# Mutating a minibinder against a putative Se/S carrier protein

The target is the putative Se/S carrier protein-like domain-containing protein from Planctomycetota.

Target sequence: MTPDTSVATFFTTHAALRAEELVKRAGIPAKLIPAPRHLSADCTIALAYPSEFRDQVGSILGAHGVEASGFHLGDWPV

Starting binder sequence: QNLYYIKIIKNTLKKLKKANKRQRKEYVSEIYEVVLENDFSAELIELFIEALEEEAEDMEDDEFVKDLKEFFKYKLRR

Predicted structure:
């Protein structure tokens, strides 16, 4: 069964905020969430988005030099 | 209900002055949770910024305080 929500974690708050801005500009229905505690994130906020956009999110962040600390599949609260 | 959230935010911010690094991360995470789980008006977010500047006056270089201020300003633009 494929999880329908993905989460990106970041090293800094600035990266998380920039990521939401860029991803939303591309029309992806993403939102900031408190970082799930089990993901061991350095930053206390994370970005949640539908898993169907995983590749697009990774491409957008890479193209703009936004470094994610991890990309996670899961059924996360949004 | 606005006064309730201002009081919660202020009380949590007051704890930062006596907190170690782990506790500061936990307290800031509580604030992120409150703001991310509610749809506060720009007027109320401005009051949160004022509370942060008042309660963390001597902590303006602290990494968690700087991150929280950037987050509030980002939410204000949204």
């Amino acid at each position: 069964m494929t999880p329908d929500t993905s989460v990106a974690t970041f090293f800094t708050t600035h990266a998380a905020l920039r990521a939401e801005e860029l991803v939303k500009r591309a029309g992806i229905p993403a939102k900031l969430i408190p970082a799930p505690r089990h993901l061991s994130a350095d930053c206390t906020i994370a970005l949640a988005y539908p898993s169907e956009f995983r590749d697009q999110v990774g491409s957008i962040l890479g193209a703009h030099g936004v470094e994610a600390s991890g990309f996670h599949l899961g059924d996360w609260p949004v | 209900q606005n006064l309730y959230y201002i009081k919660i935010i202020k009380n949590t911010l007051k704890k930062l002055k006596k907190a170690n690094k782990r506790q500061r991360k936990e307290y800031v995470s509580e604030i992120y949770e409150v703001v991310l789980e509610n749809d506060f008006s720009a007027e109320l977010i401005e009051l949160f910024i004022e509370a942060l500047e008042e309660e963390a006056e001597d902590m303006e270089d602290d990494e968690f305080v700087k991150d929280l201020k950037e987050f509030f300003k980002y939410k204000l633009r949204r």

All structures and binding outcomes here are computed predictions, not measurements.

## Design 1: Y32F and E37L

Is the variant with Y32F and E37L, both in helix 2, predicted to bind the target more strongly?

Result: No, it appears comparable, and the starting binder remains the parent sequence, the best so far. Binder Tyr32 rests against target Thr44 and Ile45, whereas Phe32 keeps only Ile45. Leu37 reaches target Pro34, where Glu37 has no lasting contact, and binder Phe71 settles against target Ile45. These exchanges bring no net gain.

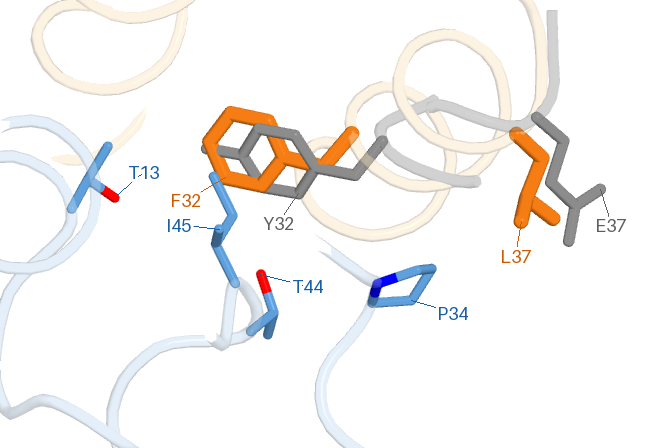
Y32F and E37L, with old side chains in gray, new ones in orange, and target Thr13, Pro34, Thr44 and Ile45 in blue. Only one of the repeated predictions is pictured each time, with dashes for its possible hydrogen bonds; the text goes by what most predictions agree on, which may be fewer bonds.

## Design 2: E37L

Which word fits the predicted binding with E37L alone: stronger or weaker?

Result: Neither; about equal, so the parent sequence stays. Leucine only grazes target Val78, which apparently adds little over the unengaged glutamate.

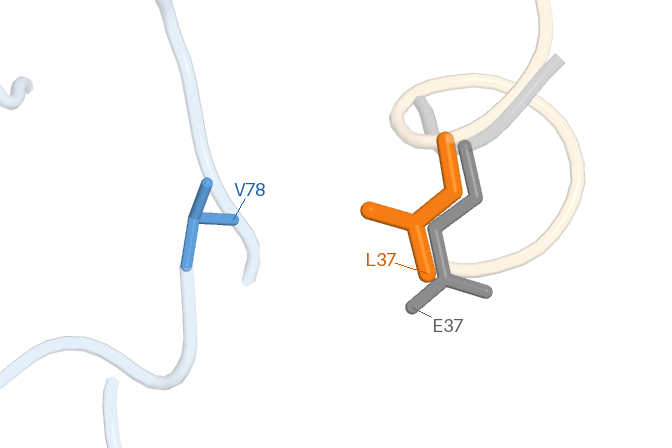
E37L with target Val78.

## Design 3: Y74S

Should you worry that Y74S, in helix 4, might wreck binding?

Result: Yes, binding is predicted to worsen greatly, and the mutation is dropped. Binder Tyr74 lies against target Leu17, Glu20 and Leu32 and hydrogen-bonds to Glu20. Serine retains only the Leu17 contact. It too has a hydroxyl, but probably lacks the reach and broad surface that the ring provides.

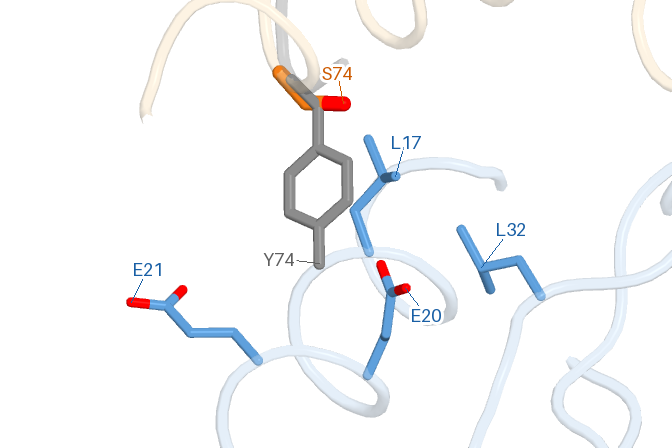
Y74S with target Leu17, Glu20, Glu21 and Leu32.

## Design 4: L36K

Does L36K, in helix 2, make this a weaker binder?

Result: Yes, a far weaker one by prediction, so the parent sequence stands. Binder Leu36 nestles against target Leu32, Ile33 and Pro34, a nonpolar stretch of strand. With lysine, the binder has no reliable placement on the target. The cost of burying a charge is a likely cause.

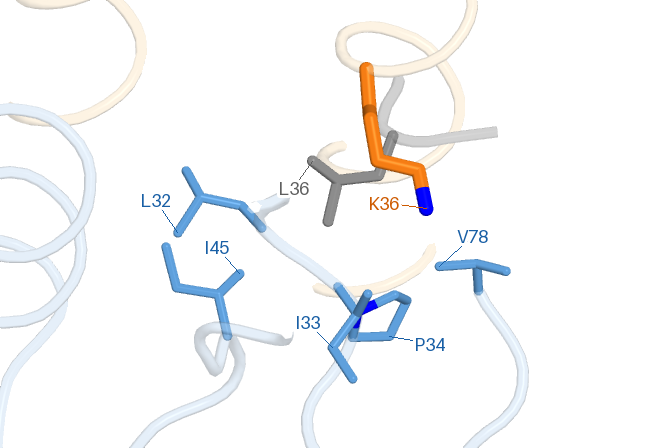
L36K with target Leu32, Ile33, Pro34, Ile45 and Val78.

## Design 5: E33S and E70R

What is your best estimate: do E33S in helix 2 and E70R in helix 4 strengthen, weaken or preserve binding?

Result: They weaken it, by this prediction, and neither is kept. Binder Glu33 leans on target Pro34, which the shorter serine hardly reaches. Arg70 still meets target His14 and Leu17 but lacks the hydrogen bond that Glu70 makes to His14. Either loss could be responsible.

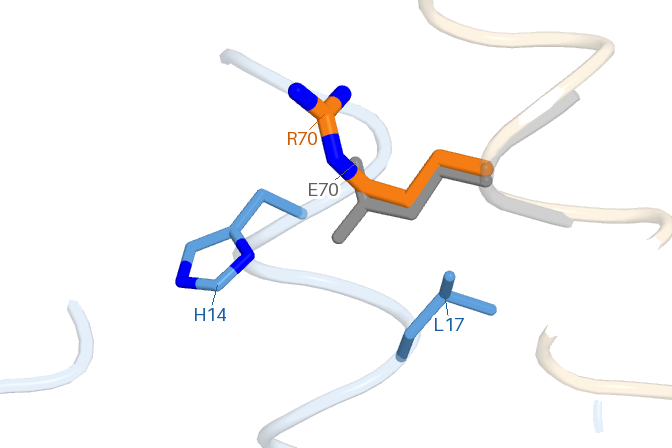
E70R with target His14 and Leu17.

## Design 6: K25A and E70Q

Is the variant with K25A and E70Q predicted to bind more strongly?

Result: No, it appears to bind much more weakly and is set aside. In the parent sequence, Lys25 of helix 2 hydrogen-bonds to the backbone of target Ala41 and touches Thr44, both in a loop, while binder Glu70 engages target His14 and Leu17. Alanine removes the lysine's amine, and glutamine removes the glutamate's charge. The modeled complex is too uncertain to show new contacts, and neither mutation can be blamed alone.

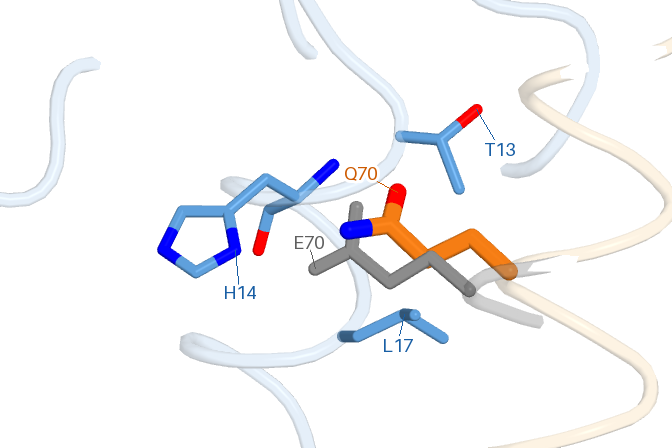
E70Q with target Thr13, His14 and Leu17.

## Design 7: D67V and Y74F

Stronger or weaker: which describes binding with D67V and Y74F, both in helix 4?

Result: Weaker, by a large predicted margin, so both are discarded. Binder Asp67 touches and hydrogen-bonds to target Thr13, and binder Tyr74 hydrogen-bonds to target Glu20. Neither new side chain can make such a bond, and no dependable bound arrangement emerges. At least one of these polar groups probably matters.

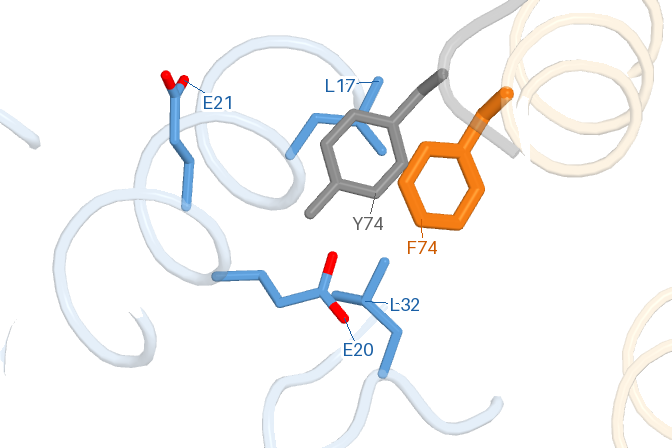
Y74F with target Leu17, Glu20, Glu21 and Leu32.

## Design 8: L36M and F71Y

Is there reason to fear that L36M and F71Y harm binding?

Result: Yes, binding is predicted to worsen, and the parent sequence is retained. Met36 keeps the leucine's contacts with target Leu32, Ile33 and Pro34 and adds Ile45. In helix 4, binder Phe71 brushes target Leu17, Leu32 and Ile45, whereas Tyr71 presses on Leu17 and Leu32. The contacts do not explain the decline, though methionine's flexibility or a hydroxyl in nonpolar surroundings could carry a cost.

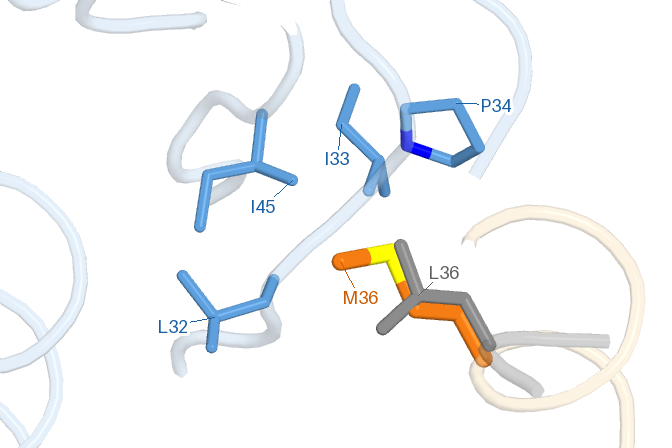
L36M with target Leu32, Ile33, Pro34 and Ile45.

## Design 9: E33T and R78Q

Do E33T and R78Q make this a weaker binder?

Result: Not weaker; predicted to be stronger, in fact, and this becomes the parent sequence. Thr33 rests on target Pro34 as Glu33 does. At the binder's tail, Arg78 skims target Glu20, and Gln78 skims Glu20 and Lys24. Such similar contacts leave the gain unexplained, and neither mutation earns the credit alone.

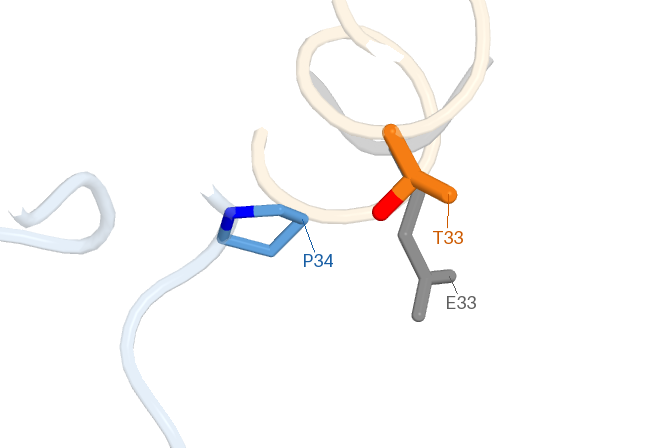
E33T with target Pro34.

## Design 10: F71V

Would you estimate that F71V strengthens, weakens or preserves binding?

Result: It weakens it, by the computed estimate, so Phe71 stays. Valine sits against target Leu17 but gives up the ring's light contact with Leu32 and Ile45. Binder Thr33 and Leu36 also lose target Pro34, suggesting that the bulky ring helps hold helix 2 in position.

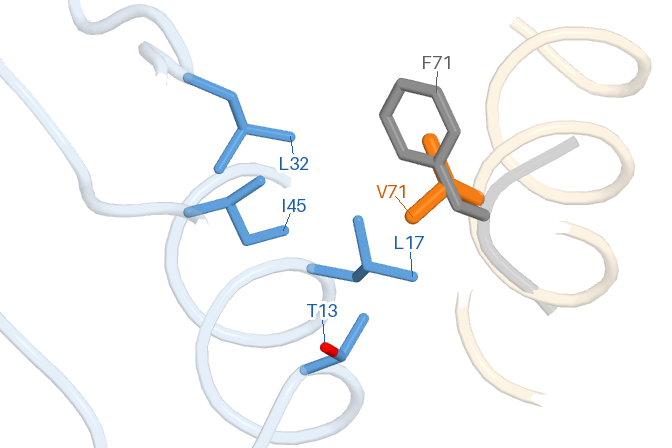
F71V with target Thr13, Leu17, Leu32 and Ile45.

## Design 11: Y32F

Is the Y32F variant of the current parent sequence predicted to bind more strongly?

Result: Yes, it appears to, and Y32F is carried forward. The ring keeps target Ile45 and loses Thr44. Elsewhere, binder Lys25 gains a hydrogen bond to the backbone of target Asp42, and binder Tyr74 reaches target Glu21. Shedding the hydroxyl may let the binder seat differently. Design 1 pairs this mutation with E37L on the earlier parent sequence without a gain, so the benefit seems to depend on context.

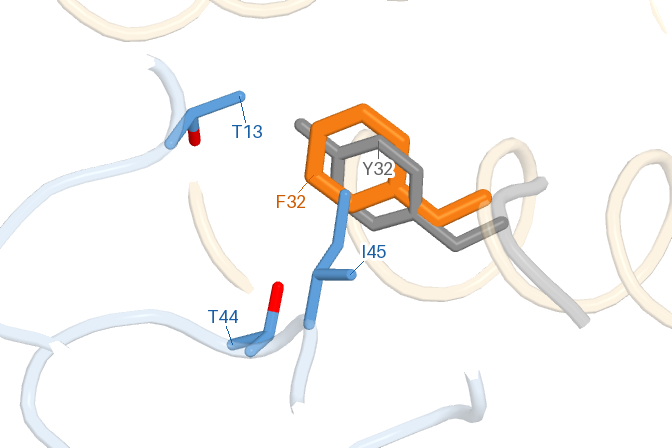
Y32F with target Thr13, Thr44 and Ile45.

## Design 12: E37L and D61G

Which word suits the predicted binding with E37L and D61G: stronger or weaker?

Result: Neither; about equal, and the parent sequence is unchanged. Leu37 adds contact with target Pro34, while binder Tyr74 loses target Glu21. Binder position 61, in a loop, makes no lasting contact as either aspartate or glycine.

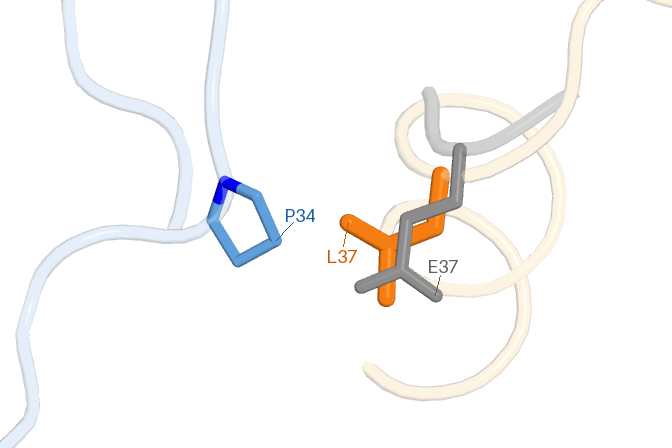
E37L with target Pro34.

## Design 13: E37L

Should you worry about adding E37L alone to the current parent sequence?

Result: No, it is predicted to leave binding about the same, and it is not adopted. Unlike glutamate, leucine meets target Pro34, but an extra nonpolar contact need not improve a design.

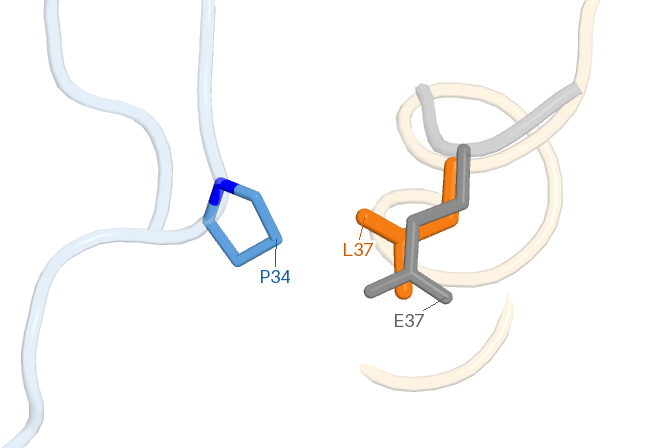
A close view of E37L and target Pro34.

## Design 14: Q78P

Does Q78P, at the binder's C-terminus, make for a weaker binder?

Result: Yes, a much weaker one in the prediction, so Gln78 remains. Proline loses the faint contacts with target Glu20 and Lys24, which seem too slight to explain the drop. It may also disturb the backbone just beyond helix 4, since it restricts rotation and lacks an amide hydrogen.

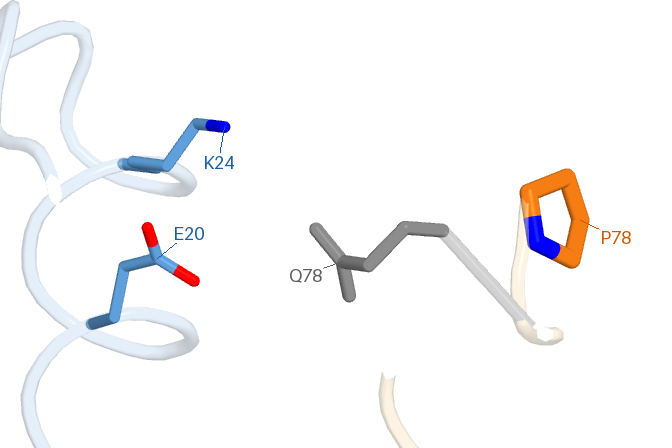
Q78P with target Glu20 and Lys24.

## Design 15: F32L

By your estimate, does F32L strengthen, weaken or preserve binding?

Result: It weakens it sharply, by this prediction, and is rejected. Leucine touches target Ile45 just as phenylalanine does, but binder Tyr74 loses target Glu21. That hardly accounts for so large a fall. The aromatic ring's size and flat shape may help seat the binder.

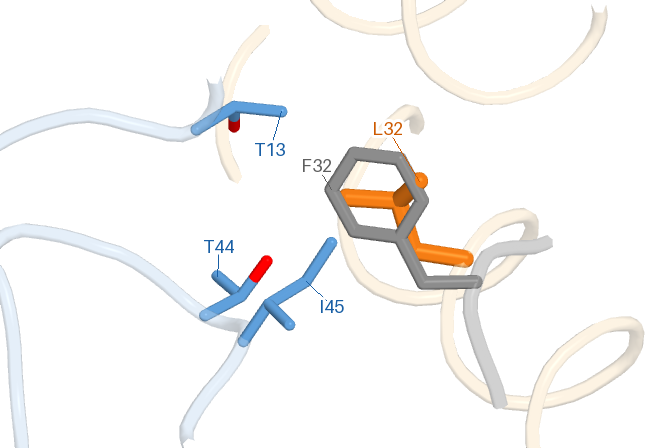
F32L with target Thr13, Thr44 and Ile45.

## Design 16: E37L and L44Q

Is the variant with E37L and L44Q predicted to bind more strongly?

Result: No, it appears comparable, and neither mutation is kept. Leu37 again picks up target Pro34. Binder position 44, in helix 3, has no persistent target contact before or after.

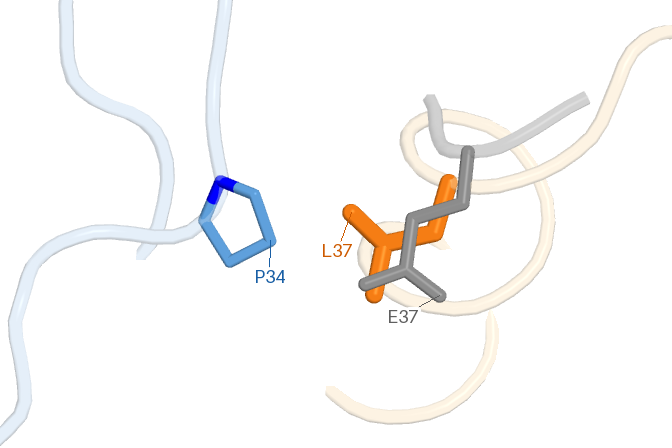
E37L alongside target Pro34.

## What this target wants from a binder

Design 11 is the best overall. It carries Y32F, E33T and R78Q, and its predicted binding is far better than that of the starting binder, with a confidently modeled interface.

Final binder sequence: QNLYYIKIIKNTLKKLKKANKRQRKEYVSEIFTVVLENDFSAELIELFIEALEEEAEDMEDDEFVKDLKEFFKYKLRQ

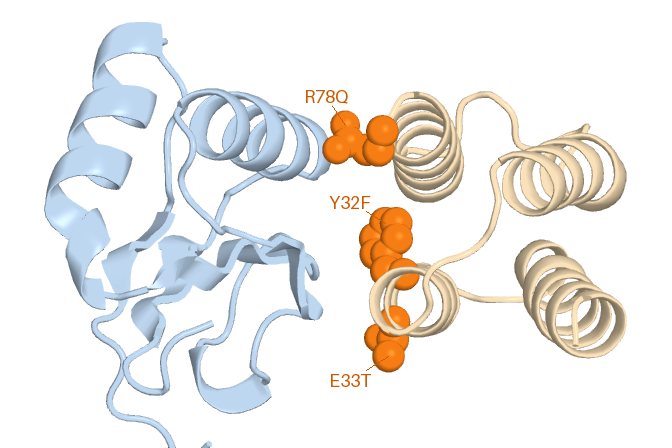
The final complex, with the target in pale blue, the binder in pale orange and the side chains that differ from the start as orange spheres.

The predictions favor a nonpolar center formed by binder helices 2 and 4: Phe32 and Phe71 against target Ile45, and Leu36 against target Leu32, Ile33 and Pro34. Beside it, they favor a tyrosine at binder position 74, which spans target Leu17, Glu20 and Glu21 and hydrogen-bonds to Glu20 and the Glu21 backbone.

Around that center they favor polar side chains: binder Lys25 for the backbone of target Asp42, Asp67 for target Thr13, and Glu70 for target His14, although each is tested only in paired mutations. Binder Thr33, on target Pro34, and Gln78 are favored as a pair.

The predictions argue against lysine at binder position 36, smaller nonaromatic side chains at 32, 71 or 74, proline at 78, and Met36 combined with Tyr71. The mutations tried at binder positions 37, 44 and 61 offer no predicted gain.